Minibinder design against the molecular chaperone Tir

The target is the Spirochaetales chaperone Tir, possibly one domain of it: MKERVRRVNVILQELGVQTLDGEFLEDTYSAGFETEDGFQGGIYIDRESKFLELAFTFGFSTNLADFVQSKLEEMLHICYEYGCYSSIQTSEREVTFSVFSKIYYAGLNYYALKETFRDYREAVESLTEILELRTELEKGANGGTA

The starting binder has 74 residues: MSFIERLRKFGGSPYYELVPDDDDDDDDDGGLKLVVIISLFVPKDASVEEVKERIREIYGISDSTELILTLRIR

Predicted structure:
């Protein structure tokens, strides 16, 4: 696993992506990353997995749960369009929507990781655009009767 | 530590919430504002204002949305 992590970090460096606070915990290596323009996300390498994962997480307070639900179909379509996986979890305090991209180690190289990063970022940026909460909040404020 | 908590450990994860807008003075009129909280790793000498400007551009956060940064020194 250490050699695999080193290989991934070399490719990330060639892409101008800096890794942050890498940590081995049980069977997983995880690190933050930062692109040259300042975008930050997470990268995960599991010992048993045949792939690495890029991850990005949106959190929402519970009072936004209905808004998130109203956008969920569109959010999932965006993830599909850019070849990303998604996960949603709901608790009493918050809703979490996570986006993942994966690359199998058998196909890992500079161009594969570069293209995967591009699609991952396009997905995140598109998700951020459909989460235009200001307009929906103005509509909800008109309906805010007790 | 749950899987979702591990995902949030690293930078870039935005958290969206609606909070009362204290500047409006209105309590009952739906005076809510959107706040986005983002955790980031930054150099010790980073300028908070420059980081905020950069993050608004990267994440498409309008100037009318309150942005709060939680900074961790790398």
């Amino acid at each position: 696993m250490k050699e695999r992590v080193r290989r991934v970090n070399v490719i990330l460096q060639e892409l101008g992506v800096q890794t942050l606070d890498g940590e081995f915990l049980e069977d997983t290596y995880s690190a933050g990353f930062e692109t040259e323009d300042g975008f930050q996300g997470g990268i995960y390498i599991d010992r048993e997995s045949k792939f690495l994962e890029l991850a990005f997480t949106f959190g929402f307070s519970t009072n936004l749960a209905d808004f998130v639900q109203s956008k969920l179909e569109e959010m999932l379509h965006i993830c599909y369009e850019y070849g990303c996986y998604s996960s949603i979890q709901t608790s009493e305090r918050e809703v979490t929507f996570s986006v993942f991209s994966k690359i199998y180690y058998a196909g890992l190289n500079y161009y594969a990781l570069k293209e995967t990063f591009r699609d991952y970022r396009e997905a995140v940026e598109s998700l951020t655009e459909i989460l235009e909460l200001r307009t929906e909040l103005e509509k909800g404020a008109n309906g805010g009767t007790a | 530590m749950s899987f979702i908590e591990r995902l949030r450990k690293f930078g870039g994860s935005p958290y969206y919430e609606l909070v009362p807008d204290d500047d409006d003075d209105d309590d009952d009129d739906g005076g809510l504002k959107l706040v986005v909280i983002i955790s980031l790793f930054v150099p010790k000498d980073a300028s908070v204002e420059e980081v905020k400007e950069r993050i608004r551009e990267i994440y498409g956060i309008s100037d009318s949305t309150e942005l709060i940064l939680t900074l961790r020194i790398r």

The binder's first strand pairs with the target's strand at G59 and S61, beside target F56, F58 and F60. Its first helix rests on the target's sheet near Y44 and F100, while its second strand and second helix meet target residues around Q40.

All structures and binding effects here come from prediction rather than measurement. Each variant changes the template, the best binder so far, and is compared with it.

1. What follows from L34→M in the binder's second strand and I58→L in its second helix? Result: The variant ranks about level, so the template stays. Residue 34 trades target L133 for F67, and residue 58 shifts from target G38 and F39 to D37 and G38. Similar hydrophobic side chains seem to serve equally well.

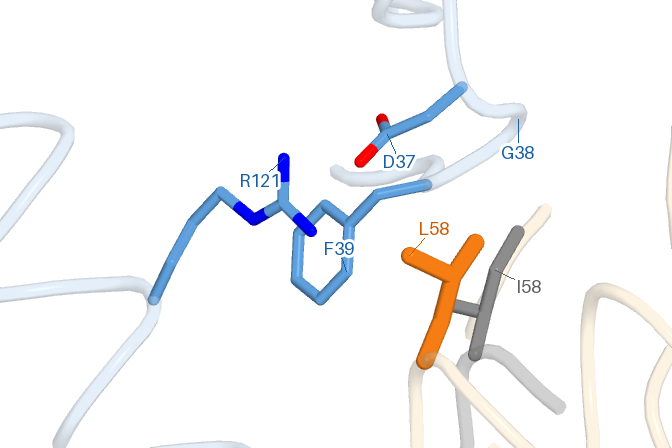
I58→L near target D37, G38 and F39, with the old side chain gray, the new one orange and target residues blue. These views use one predicted model apiece and draw its polar contacts as dashes; a bond that most other predictions lack is treated as absent in the text.

2. How do G12→T and L18→S, both in the first strand, fare? Result: Predicted binding is far weaker, and no reliable pose emerges. Binder G12 only grazes target Q40 and F56, while L18 lies against target L64 and L137. Crowding at 12 or lost hydrophobic contact at 18 could be responsible.

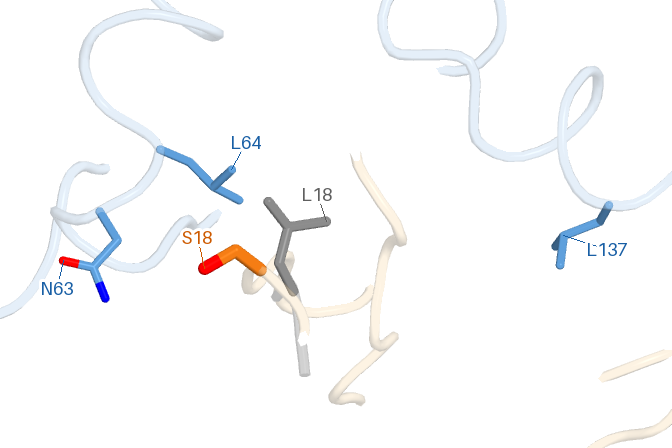
L18→S near target N63, L64 and L137.

3. What about S13→H and L18→T in the same strand? Result: The ranking hardly moves, and neither is kept. Binder H13 rests against target T57. T18 loses leucine's contacts with target L64 and L137 but hydrogen-bonds to N63. Leucine is dispensable in this pairing, which casts some suspicion on G12→T in variant 2.

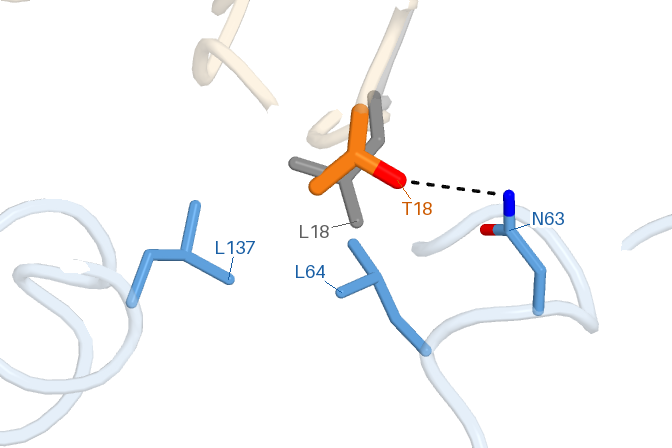
L18→T near target N63, L64 and L137.

4. How do I4→M in the first helix and Y15→W in the first strand compare? Result: They perform like the template in silico and are not adopted. Residue 4 keeps target Q89 but loses T96. Tryptophan covers target G59, F60, S61 and E94 as tyrosine does, suggesting either aromatic suits this surface.

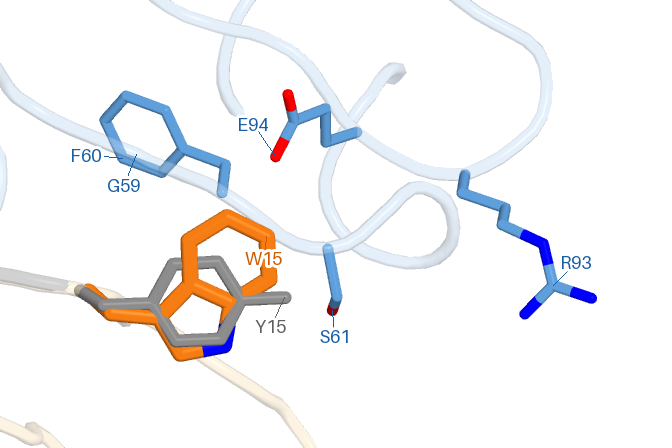
Y15→W near target G59, F60, S61 and E94.

5. What does P14→K do in the first strand? Result: It is predicted to destabilize the complex, and its pose is uncertain. Binder P14 sits against target F56 and F58, a hydrophobic patch that probably accommodates a charge poorly.

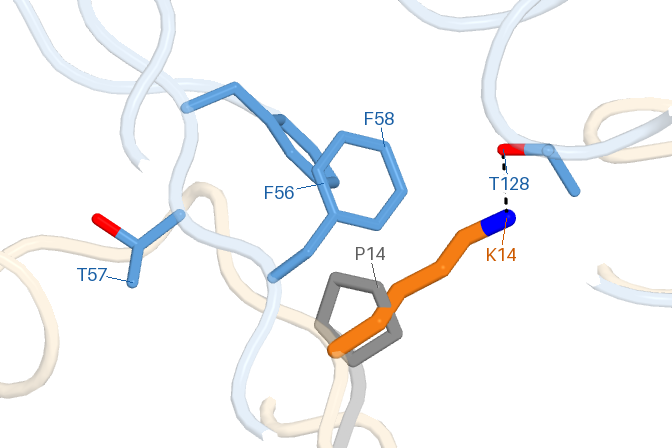
P14→K near target F56, T57 and F58.

6. What comes of R8→H in the first helix and G30→A in a loop? Result: Predicted binding is essentially unchanged, so the template stands. Binder R8's salt bridge to target E94 disappears, and neither new residue makes lasting contact. That bridge apparently contributes little.

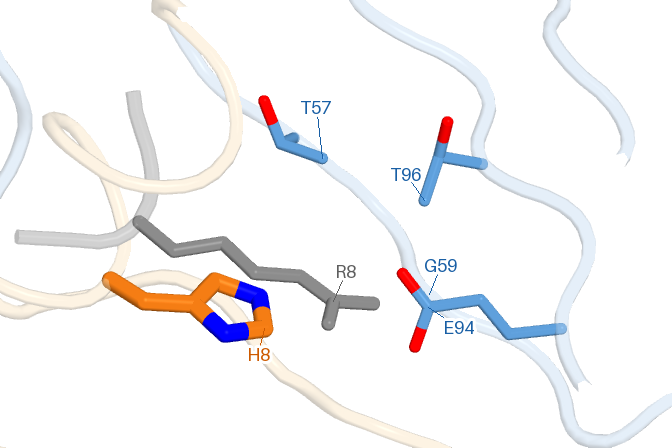
R8→H near target E94 and T96.

7. How do L7→E in the first helix and G12→A in the first strand fare? Result: The variant ranks higher and becomes the template. Binder L7 touches target Y44 and F100, whereas E7 hydrogen-bonds to target Y44 and T57 and to the backbone of F56 and T57. These partners plausibly offset the cost of burying a carboxylate. Binder A12 settles against target Q40, which glycine only grazes. Neither change can be credited alone.

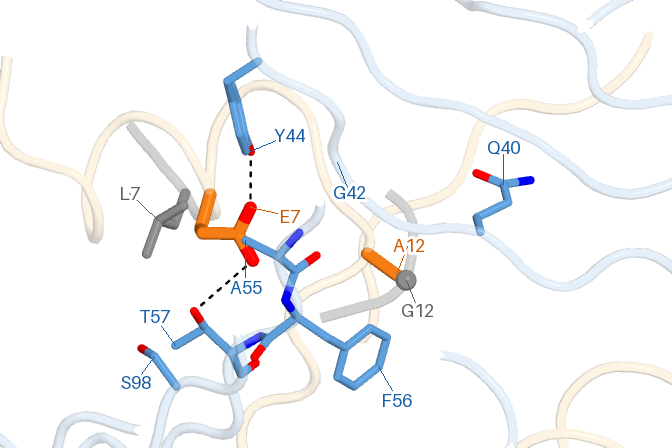
L7→E and G12→A near target Q40, Y44, F56 and T57.

8. What does P14→I do in the first strand? Result: It is predicted to stabilize the complex and is carried forward. Isoleucine keeps proline's contacts with target F56 and F58 and its backbone bond to G59, adding another to T57. Unlike proline, it has a backbone NH for strand pairing. So does lysine, so the hydrophobic, strand-favoring side chain probably matters too.

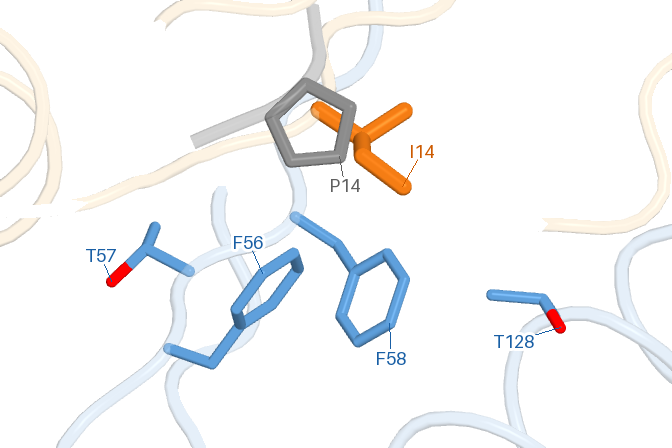
P14→I near target F56, T57 and F58.

9. What about Y15→L, one position along? Result: The variant underperforms in silico. Leucine still touches target G59 and F60 but loses S61 and E94. Since tryptophan retains those contacts, this position seems to need a broad ring.

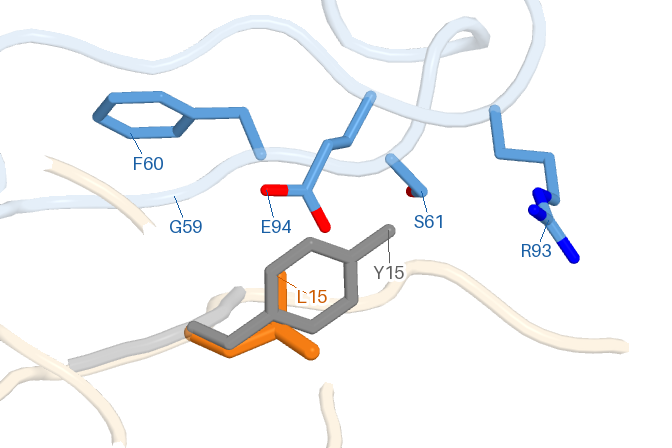
Y15→L near target G59, F60, S61 and E94.

10. What follows from R54→N in the second helix and S64→N in a loop? Result: The rank is much the same, and neither is kept. Binder R54 only skims target E36 to G38, while N54 hydrogen-bonds to the backbone of target D37. Binder residue 64 loses a faint contact with target R134. The new bond brings no evident net gain.

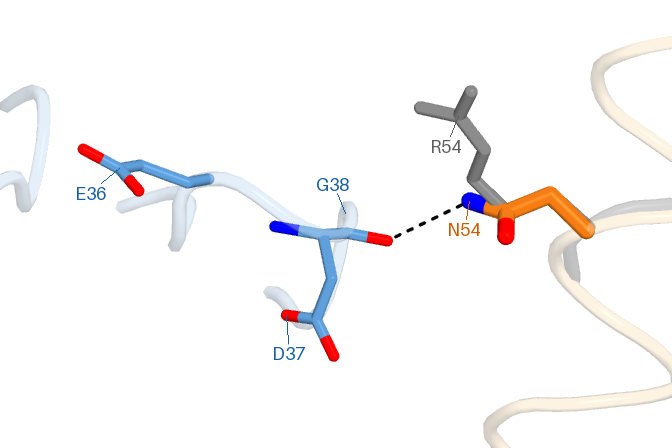
R54→N near target E36, D37 and G38.

11. How do Y16→R and E17→Q in the first strand fare? Result: The variant ranks far lower, with no dependable pose. Binder Y16 nestles among target F58, F60, L131 and L133, with backbone bonds to G59 and S61, whereas E17 makes only slight contact. A charge in that hydrophobic pocket is the likelier cause, though it is not tested alone.

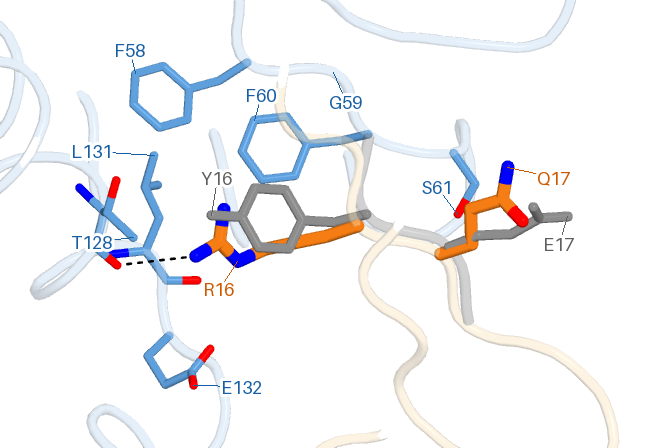
Y16→R and E17→Q near target F58, F60, S61 and L131.

12. What comes of F41→H in the second strand and I55→Q in the second helix? Result: Predicted binding is stronger, and both enter the template. Binder H41 keeps phenylalanine's contact with target L20 and backbone bond to Q40, and also reaches D21. Binder Q55 hydrogen-bonds to the backbone of target G38, where isoleucine has no steady contact, and binder R54 gains a salt bridge to target D37. Polar groups seem to suit this edge, but the two changes' shares are unknown.

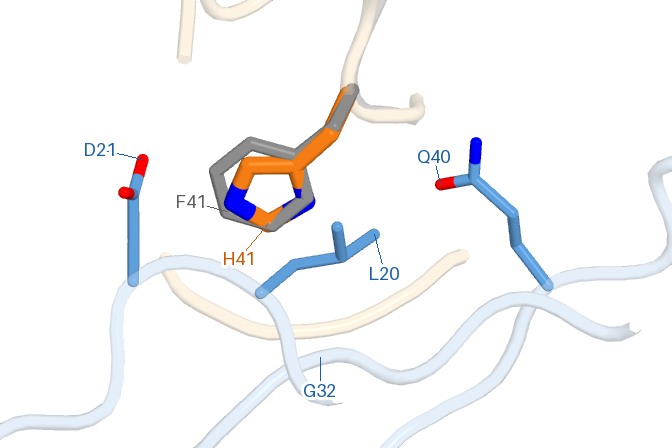
F41→H near target L20, D21 and Q40.

13. What does Y59→H do in the second helix? Result: It is predicted to leave stability about the same and is not adopted. Histidine retains tyrosine's contacts with target F39, F56 and T128 and adds a backbone hydrogen bond to T128. A smaller ring appears sufficient.

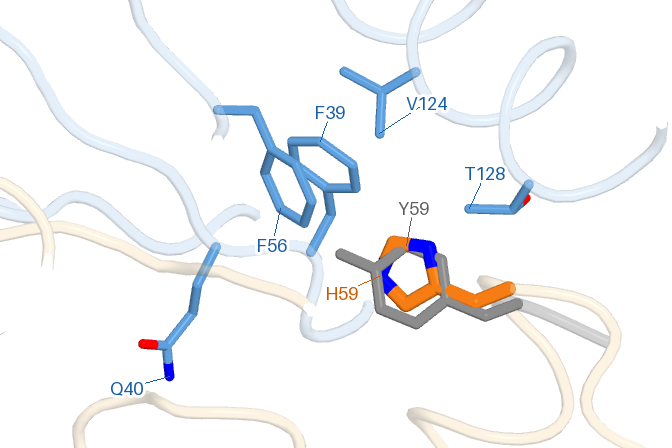
Y59→H near target F39, F56 and T128.

14. How do A12→N and E17→H in the first strand compare? Result: They underperform by a wide margin in silico. Binder N12 still touches target Q40 and F56, adding a bond to Q40's backbone, and residue 17 stays against target S61. Binder I4 and F10 lose target T57 and Y44, respectively. The contacts do not explain so large a drop, though crowding at 12 is possible.

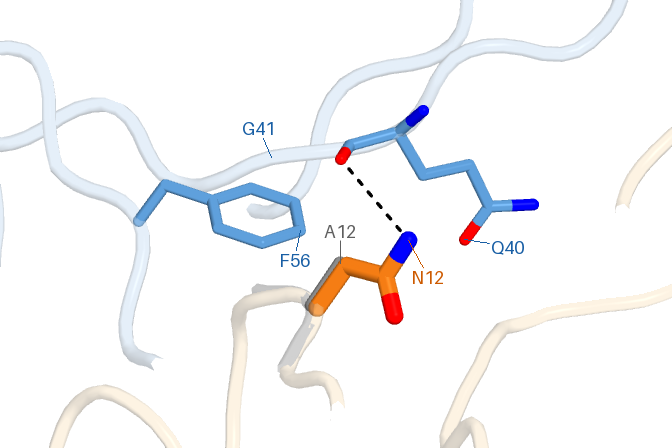
A12→N near target Q40, G41 and F56.

15. What about R6→I in the first helix and S64→A in a loop? Result: The variant ranks lower. Residue 6 still touches target Y44 but loses its salt bridge to E53, and binder F3 leaves target S87 and S98. Binder S64 is only marginally involved, so losing arginine is the more plausible cause.

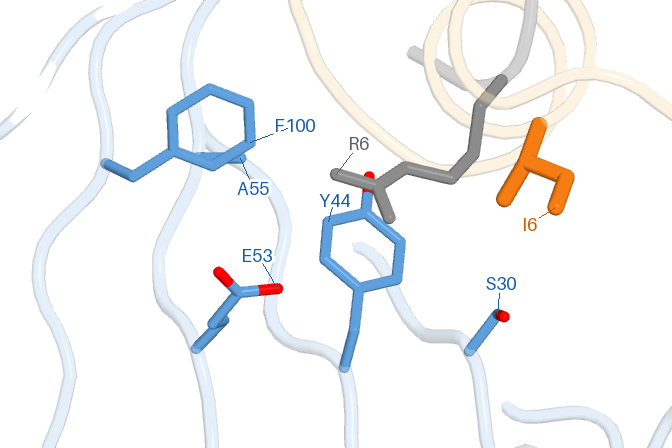
R6→I near target Y44 and E53.

16. What does F3→Q do in the first helix? Result: Predicted binding holds roughly steady, and the template stays. Glutamine keeps contact with target F100 but gives up S87 and S98, suggesting that a ring is optional here.

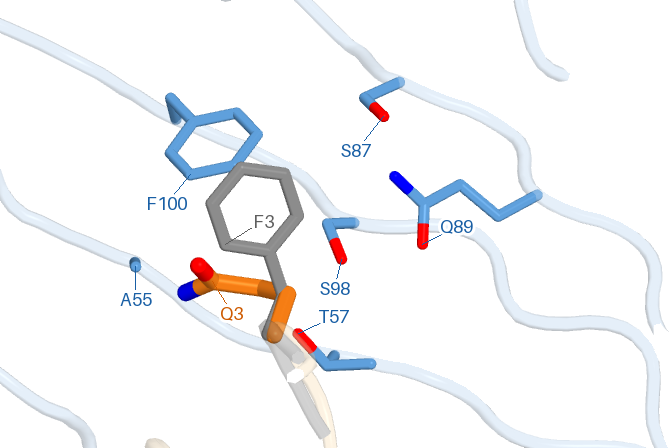
F3→Q near target S87, S98 and F100.

17. How does A12→M in the first strand fare? Result: It is predicted to destabilize the complex. Methionine adds target G41 to alanine's contacts with Q40 and F56, but binder Q55 loses its bond to target G38. Every variant with a residue larger than alanine here ranks lower, suggesting limited room, although only methionine is tested alone.

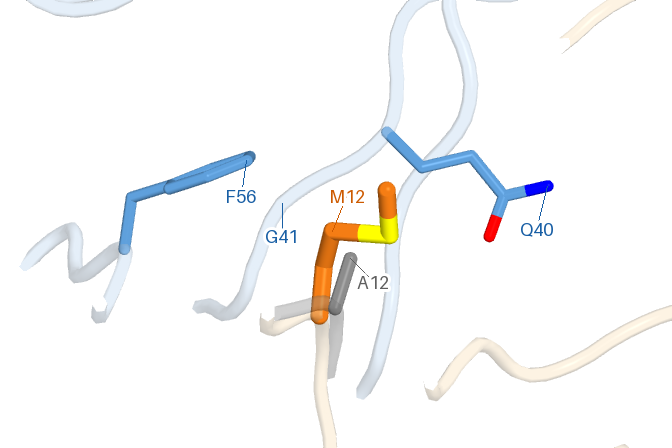
A12→M near target Q40, G41 and F56.

The best design is variant 12, combining L7→E, G12→A, P14→I, F41→H and I55→Q. It ranks far higher than the start, and its interface is predicted with confidence.

Its sequence is: MSFIERERKFGASIYYELVPDDDDDDDDDGGLKLVVIISLHVPKDASVEEVKERQREIYGISDSTELILTLRIR

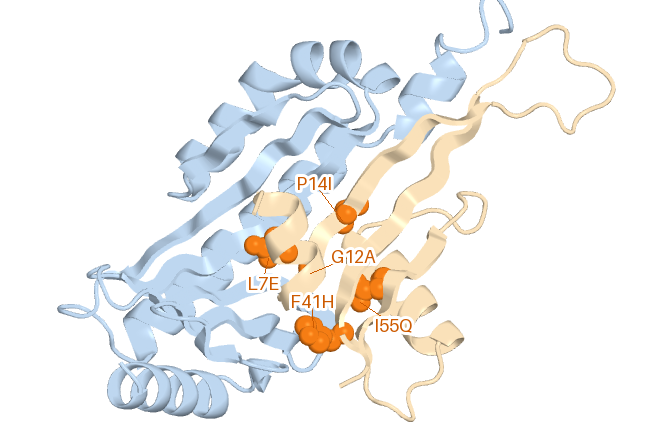
The whole final complex, with the target pale blue, the binder pale orange and side chains that differ from the start as orange spheres.

The predictions favor a binder strand paired with target T57, G59 and S61. That strand does best with a small residue at 12, isoleucine at 14 against target F56 and F58, a broad aromatic at 15, and tyrosine at 16 in the pocket by target F58, F60 and L133.

Around this core, the models favor polar side chains with partners, on evidence from paired changes: binder R6 with target E53, binder E7 with target Y44, binder H41 near target D21, and binder Q55 with target G38. Binder positions 3, 4, 8, 34, 58 and 59 tolerate the changes tried. The predictions argue against bulk at 12, positive charge at 14 or 16, and losing the ring at 15 or the salt bridge at 6.